# Reading the Interface of a Minibinder for a DUF4265 Protein

A tryptophan sits in a loop of our target, a DUF4265 domain-containing protein, with a phenylalanine beside it and a strand nearby. Our 77-residue minibinder pairs its first strand with that strand and lays its first helix against the two aromatic side chains.

Target sequence: MTDDHVKIHFRMDVGEDGWPPASVESLWAVDLGDGTVRLDNTPWFVRGVASDDIIRVEIDEDGARWAGETVRARRTARSG

Starting binder: SNYKLSENELTAIIKTDSEAEAIRKGKKKLRIIRNHIKRRLKEMGYEYARVPIIMKYKQDGNIFPFPFIIDVLVEIQ

Predicted starting complex, target first:
């Protein structure tokens, strides 16, 4: 199945000032079947990724999918 | 009106000495999250989102769930 949606998790480093106010943001993404996923949502807190980016995932011993490096950006984001 | 159809979920852990303190800190954290989501909605051109939040607290090295499920509704004024 090429349309499977899976939940992936972005670990965030909470600073001494308490930002961001969460340690994990989890998104649904399309499983591409090759150890990567394609994002189909924009994160609330995670920076440096956008919808349609392709992200490598690592599966932990509990079966949870954790985001790694961006493999292919759908487009270049610019600060505004 | 527009709304963000999102299952983007947030997990937060509150370090605390008591459940009562955890609740107080959790309410503050929810306010901060809500304010940030408002800014993101405006940037995206949406008026509304629901954001599931898994909130837990850590006391004496043990992690406990919050006593209730938190599902935050965020609107732009």
């Amino acid at each position: 199945m090429t349309d499977d949606h899976v939940k992936i998790h972005f670990r965030m480093d909470v600073g001494e000032d308490g930002w961001p106010p969460a340690s994990v943001e989890s998104l649904w993404a399309v499983d591409l079947g090759d150890g990567t996923v394609r994002l189909d949502n924009t994160p609330w807190f995670v920076r440096g990724v956008a919808s349609d980016d392709i992200i490598r995932v690592e599966i932990d011993e509990d079966g949870a999918r954790w985001a790694g490096e961006t493999v292919r950006a759908r487009r270049t984001a610019r600060s505004g | 009106s527009n709304y963000k159809l999102s299952e983007n979920e947030l997990t937060a852990i509150i370090k605390t000495d008591s459940e009562a303190e955890a609740i107080r800190k959790g309410k503050k954290k929810l306010r901060i999250i809500r304010n940030h989501i408002k800014r993101r909605l405006k940037e995206m051109g949406y008026e509304y989102a629901r954001v599931p939040i898994i909130m837990k607290y850590k006391q004496d090295g043990n992690i406990f769930p919050f006593p209730f499920i938190i599902d935050v509704l965020v609107e732009i004024q």

Structures and outcomes alike are computed, not measured: each change in binding reflects how a structure prediction model scores that variant's interface. Every candidate is compared with the current lead, initially the starting binder, and its mutation is carried forward only if it ranks higher.

## 1. Glu9 to Gln

What happens when Glu9, in the binder's first strand, becomes Gln? The ranking is essentially unchanged. Neutral glutamine gives up the salt bridge to target Lys7 but keeps the backbone pairing with target Ser26, which suggests that the charge contributes little.

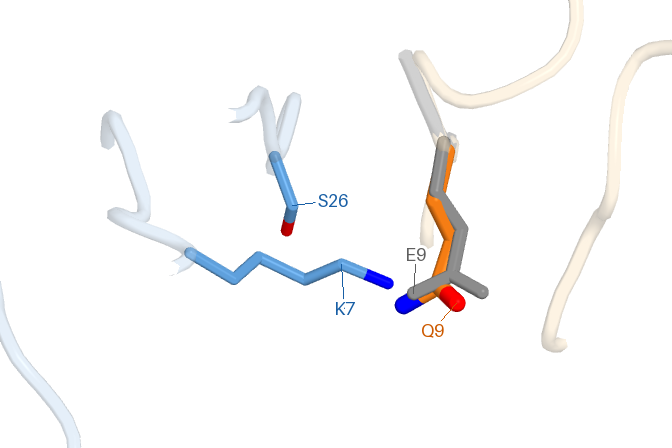
Glu9 to Gln, with the old side chain in gray, the new one in orange, and target Lys7 and Ser26 in blue. In every panel, a dashed line is a polar contact in that particular model; the discussion ignores those that don't recur across predictions.

## 2. Ala49 to Glu

How does the binder's second strand take Ala49 to Glu? The modelled interface deteriorates. Both residues touch target Trp44, but binder Met44 now loses its contact with that ring. A carboxylate is probably a poor neighbour for this largely nonpolar surface, and a new salt bridge from binder Lys4 to target Asp40 does not compensate.

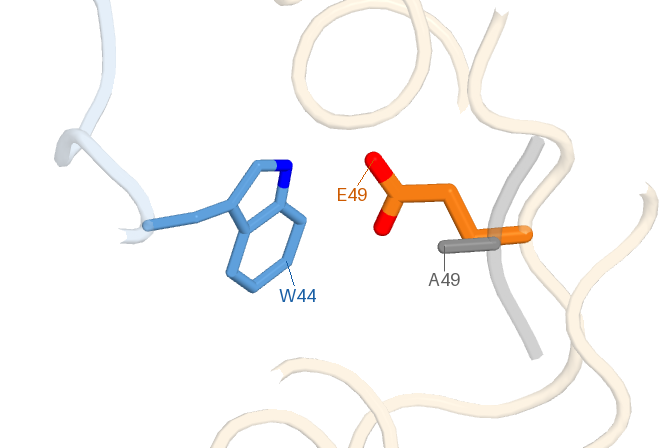
Ala49 to Glu, beside target Trp44.

## 3. Leu10 to Lys

What do we expect of Leu10 to Lys, in the binder's first strand? This candidate ranks far lower. Leucine nestles against target Ala22, Glu25 and Phe45, whereas the lysine variant cannot be placed reliably on the target. The likely cause is the cost of burying a charge against Ala22 and Phe45, even with an acidic residue nearby.

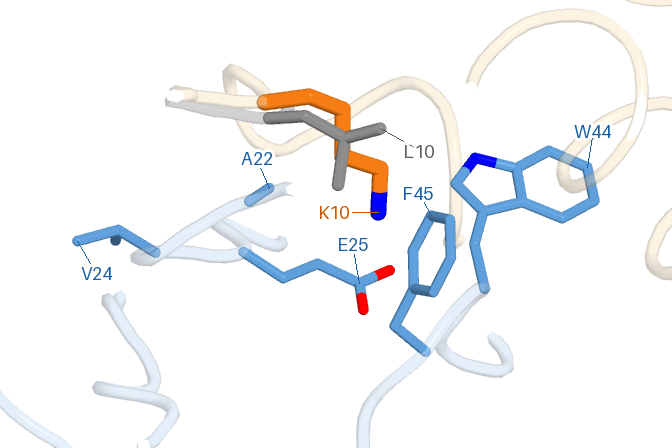
Leu10 to Lys, with the variant laid onto the earlier design's pose, among target Ala22, Val24, Glu25, Trp44 and Phe45.

## 4. Ala49 to Leu

And if binder Ala49 becomes Leu, which carries no charge? It underperforms in silico. Leucine touches target Trp44, as alanine does, and no other contact changes. Since both glutamate and leucine fall behind, size may matter here, with little room beside the ring in this pose.

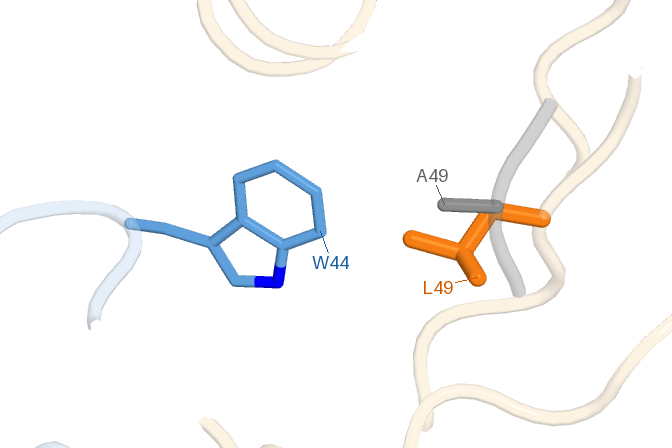
Ala49 to Leu, next to target Trp44.

## 5. Lys27 to Glu

What does a charge reversal, Lys27 to Glu, do in the binder's first helix? It is predicted to be harmless. Neither residue keeps up a contact with the target, which probably explains the tolerance. A hydrogen bond appears between binder Asn8 and target Asn41 without moving the ranking.

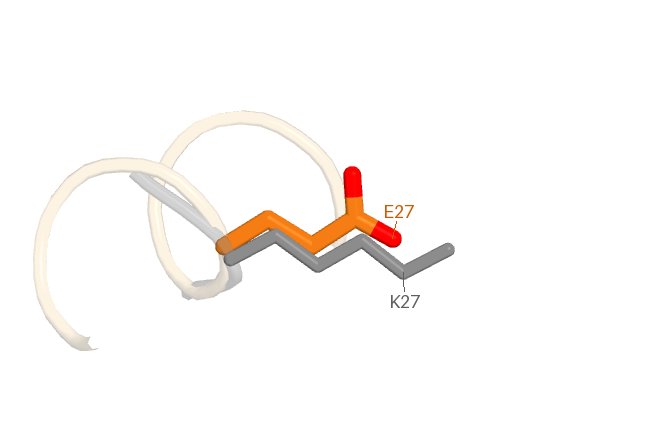
Lys27 to Glu, with no target residue close enough to draw.

## 6. His36 to Leu

Further along that helix, how does His36 to Leu fare? It is inferior by the score. Histidine rests against target Trp19 and Phe45 and hydrogen bonds to the backbone of target Trp44. Leucine keeps both aromatic neighbours and adds target Pro21, but cannot form that bond.

Binder Ile32 also loses target Trp19 and Pro21, and binder Ala12 loses target Ala22. The site seems to favor histidine's combination of a flat ring and a polar nitrogen.

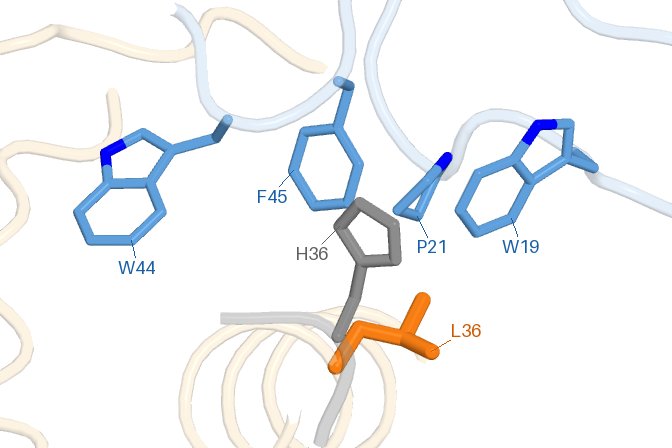
His36 to Leu, with target Trp19, Pro21, Trp44 and Phe45.

## 7. Leu10 to Ile

What if binder Leu10 becomes its isomer, Ile? The two rank about equally. Isoleucine keeps target Glu25 and Phe45 and exchanges Ala22 for Trp44. Elsewhere, binder Asn8 gains a hydrogen bond to target Asn41, while binder Thr11 and Ile32 lose their packing against target Val24 and Trp19, respectively. Set beside lysine, this suggests that hydrophobic character matters more here than exact branching.

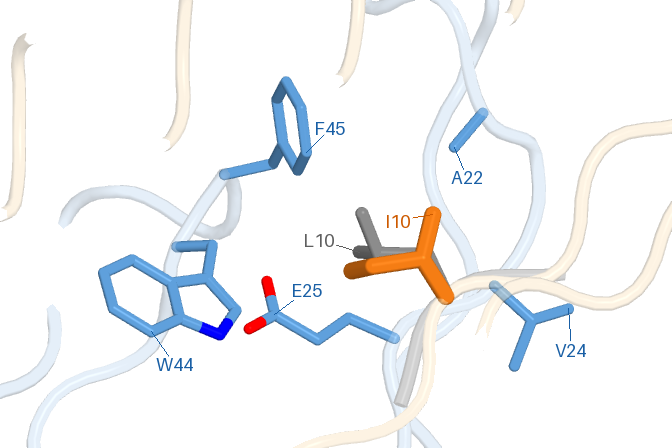
Leu10 to Ile, among target Ala22, Val24, Glu25, Trp44 and Phe45.

## 8. Lys29 to Met

Where does Lys29 to Met, in the binder's first helix, leave us? The modelled interface holds steady. Both side chains lie against target Pro21, so lysine probably serves mainly through its flexible hydrocarbon stem. Binder Ser6 gains contact with target Trp44, and binder Asn8 bonds to target Asn41, with no evident benefit.

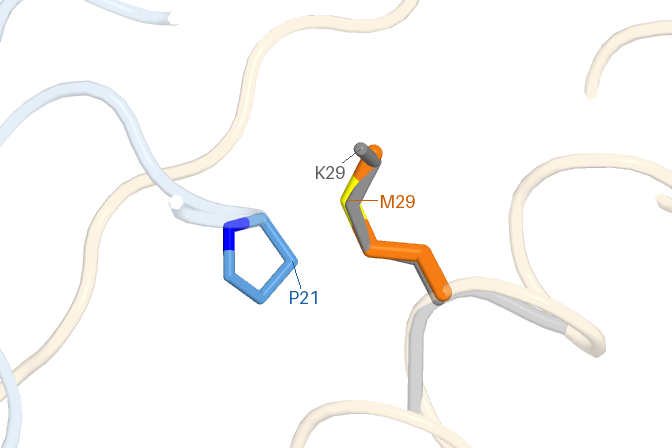
Lys29 to Met, beside target Pro21.

## 9. Lys29 to Phe

What about a ring at the same position, Lys29 to Phe? The mutation is predicted to be harmful. Phenylalanine still meets target Pro21, but binder Ala12 loses target Ala22. A broad, rigid ring may disturb neighbouring packing where lysine and methionine can bend to fit.

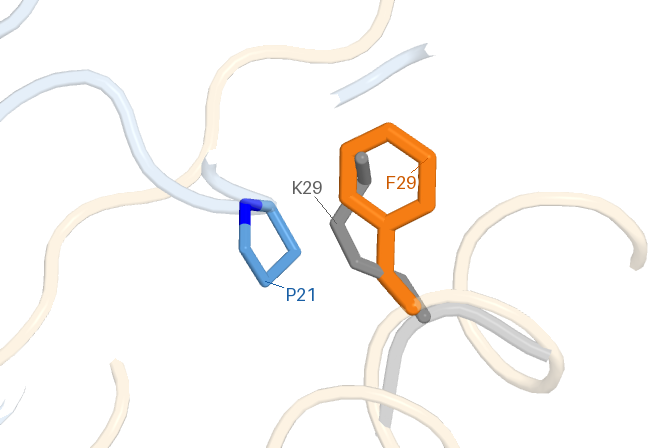
Lys29 to Phe, beside target Pro21.

## 10. Thr11 to Ser

How does the binder's first strand respond to Thr11 to Ser? The candidate is level with the current lead. Serine preserves the backbone hydrogen bonds to target Ser23 and Val24, along with the packing against Val24. This position appears to work chiefly through its main chain, making threonine's methyl group dispensable.

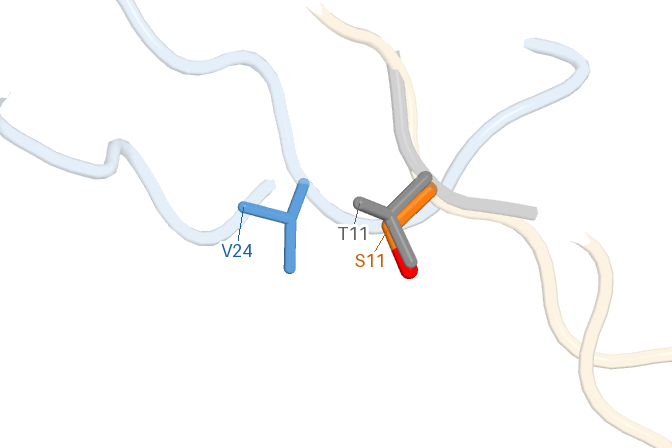
Thr11 to Ser, with target Val24.

## 11. Ser6 to Met

What comes of lengthening Ser6 to Met, earlier in that strand? The score hardly moves. Serine only grazes target Asn41 and Trp44, while methionine settles against the tryptophan, and binder Asn8 gains a hydrogen bond to Asn41. Added contacts need not mean stronger predicted binding.

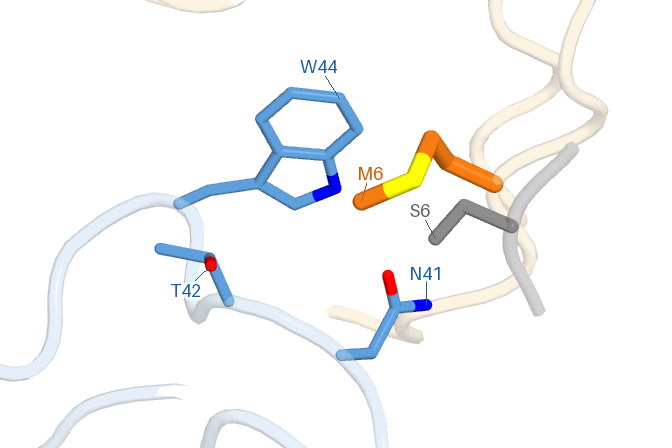
Ser6 to Met, with target Asn41, Thr42 and Trp44.

## 12. Pro65 to Thr

What follows from Pro65 to Thr, in the binder's fourth strand? The modelled interface improves, and this candidate becomes the current lead. Neither residue has a lasting contact with the target. Elsewhere, binder Ile13 gains contact with target Ser23, binder Thr11 loses a hydrogen bond to that serine, and binder Ala12 loses target Ala22.

These shifts do not explain the gain. Proline lacks a backbone amide hydrogen and fits poorly in many sheets, so threonine may support the binder's own fold.

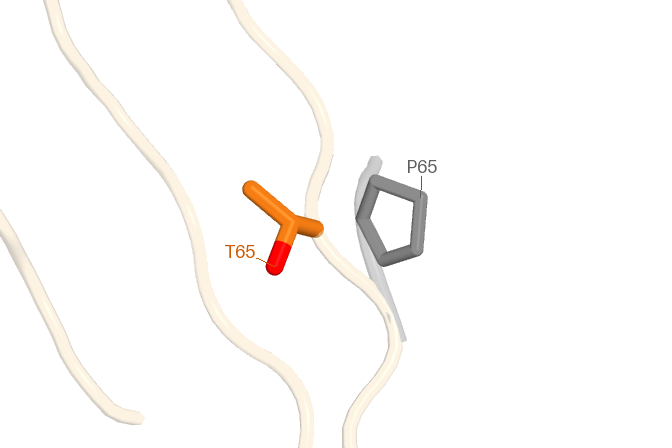
Pro65 to Thr, with no target residue near enough to show.

## 13. Ile32 to Val

With Thr65 in place, what does Ile32 to Val do in the binder's first helix? It is neutral in silico. Valine is shorter by one carbon yet still reaches target Trp19 and Pro21, so either branched hydrophobic residue seems adequate for these rings.

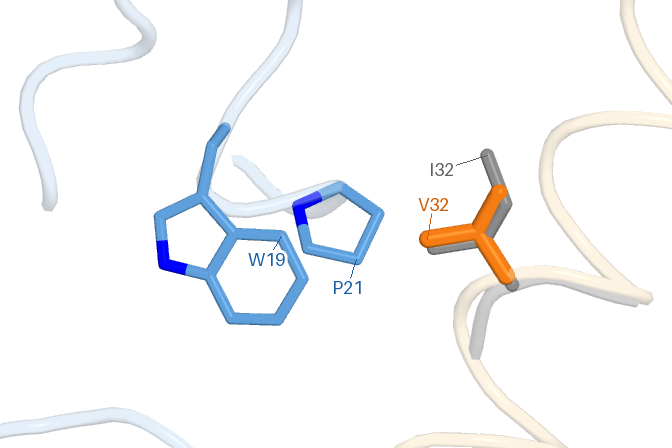
Ile32 to Val, with target Trp19 and Pro21.

## 14. Pro67 to Asn

How does Pro67 to Asn, in the binder's fourth strand, compare? It is superior by the score, and the current lead now carries both Thr65 and Asn67. Position 67 has no persistent target contact before or after. However, binder Ser6, the Glu7 backbone and Asn8 gain hydrogen bonds to target Trp44, Asn41 and Glu25, respectively.

Meanwhile, binder Ala49 and Val51 lose contact with target Trp44, and binder Ile13 with target Ser23. Replacing the proline plausibly lets the sheet settle differently and present its first strand more favorably.

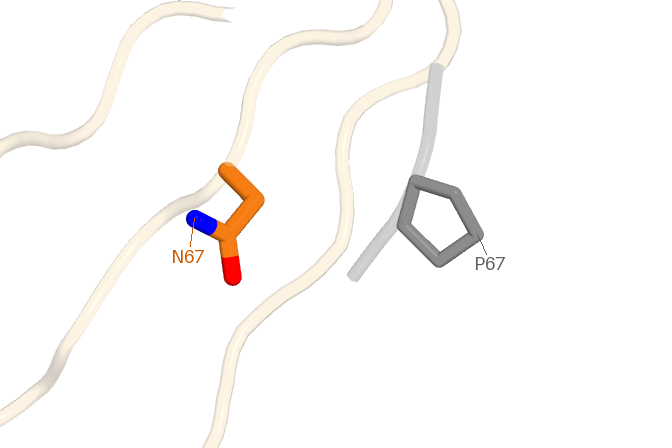
Pro67 to Asn, with the old binder laid onto the new pose and no target residue close enough to draw.

## 15. Leu5 to Lys

What is the effect of Leu5 to Lys, early in the binder's first strand? The ranking stays about the same. Leucine only brushes target Asn41, and lysine finds no regular partner. Hydrogen bonds disappear from binder Ser6 to target Trp44 and from binder Glu7 and Asn8 to target Asn41, which cautions against crediting those bonds for the previous gain.

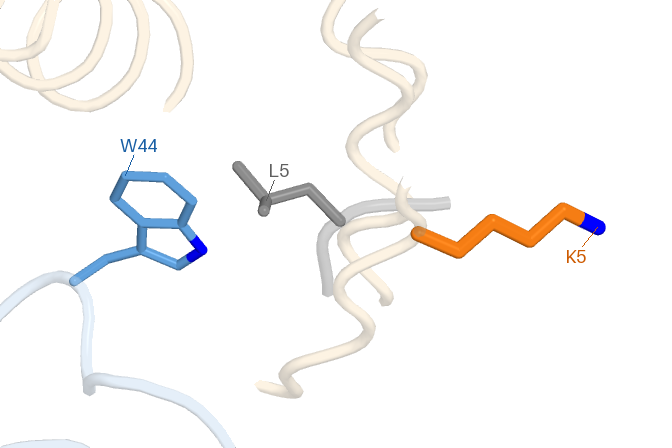
Leu5 to Lys, with target Trp44.

## 16. Gly26 to Ala

What does the binder's first helix make of Gly26 to Ala? The modelled interface neither improves nor deteriorates. Neither residue engages the target consistently, though binder Lys29 gains packing against target Pro21. Alanine generally suits helices better than glycine, but no advantage registers here.

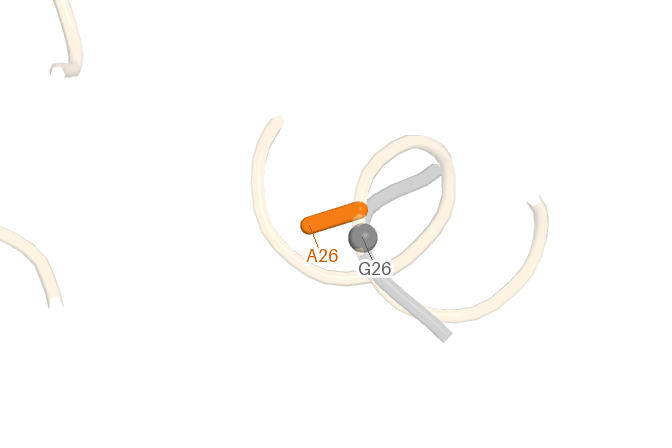
Gly26 to Ala, with no target residue within drawing distance.

## 17. Ala49 to Val

How does binder Ala49 to Val turn out in the current lead? It is predicted to be harmless. Alanine no longer sits steadily against target Trp44, and neither does valine. There may now be more room than glutamate and leucine have in the starting binder, but side chain and background both differ, so we cannot separate their effects.

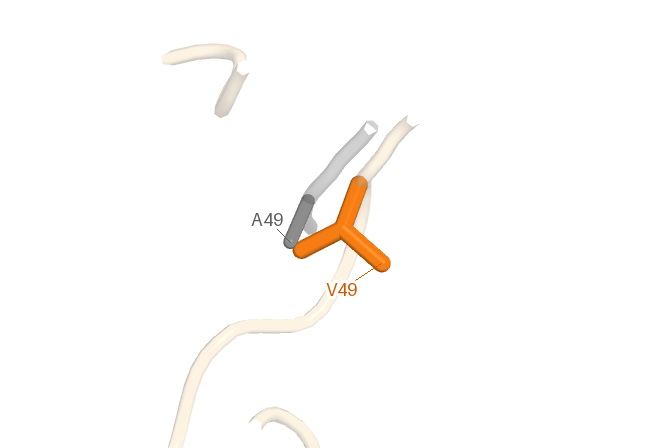
Ala49 to Val, with no target residue near enough to appear.

## 18. Arg40 to Asn

What happens when Arg40, in the binder's first helix, shortens to Asn? The candidate performs comparably in silico. Arginine hydrogen bonds to the backbone of target Pro43 and Trp44 and leans on the tryptophan. Asparagine retains only the packing, so those bonds appear dispensable.

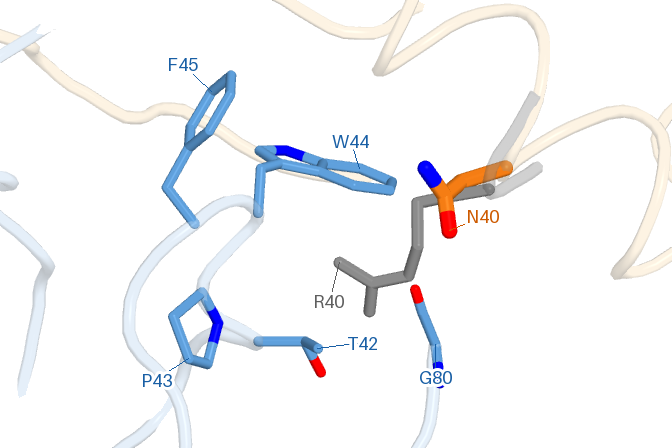
Arg40 to Asn, with target Thr42, Pro43, Trp44, Phe45 and Gly80.

## 19. Glu9 to Gln

What does Glu9 to Gln do in a binder carrying Thr65 and Asn67? Again, the ranking barely shifts. The salt bridge to target Lys7 goes and the backbone pairing with target Ser26 stays, so the charge looks optional in both backgrounds.

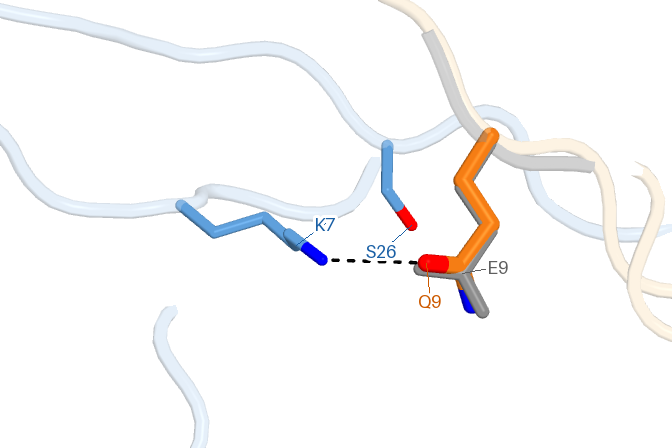
Glu9 to Gln, with target Lys7 and Ser26.

## What does this target want from a binder?

The best design overall combines Pro65 to Thr with Pro67 to Asn. It ranks far higher than the starting binder, and its interface is predicted with confidence.

Final binder: SNYKLSENELTAIIKTDSEAEAIRKGKKKLRIIRNHIKRRLKEMGYEYARVPIIMKYKQDGNIFTFNFIIDVLVEIQ

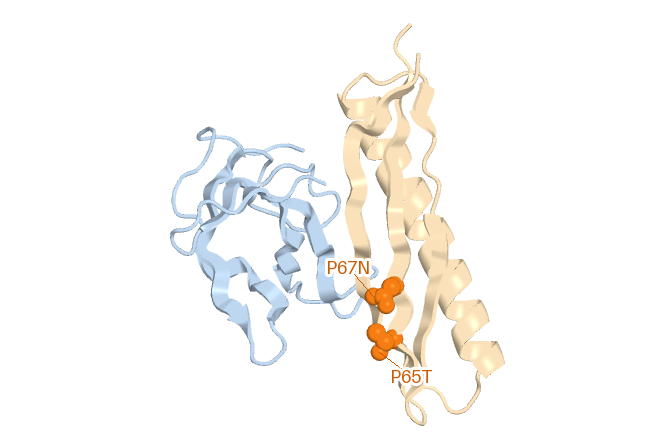
The whole final complex, with the target in pale blue, the binder in pale orange, and side chains that differ from the start as orange spheres.

The predictions favor a binder strand whose positions 9 and 11 pair with the backbone of target Ser23, Val24 and Ser26, and conservative side chain changes are tolerated at both. Between them, position 10 calls for a hydrophobic residue, leucine or isoleucine, against target Phe45.

On the binder's helix, they favor histidine at 36, a flexible chain at 29, and isoleucine or valine at 32. Binder Asn8, Ile33, Ile37, Leu41, Met44 and Val72 complete a mostly nonpolar cover over target Trp44 and Phe45, although no candidate tests them. Binder position 40 joins that cover as either arginine or asparagine.

The predictions disfavor lysine at binder position 10 most strongly, and also leucine at 36, phenylalanine at 29, and larger residues at 49 while it touches target Trp44. Away from the target, they favor threonine at 65 and asparagine at 67 over proline, probably because the supporting sheet shapes how the interface is presented.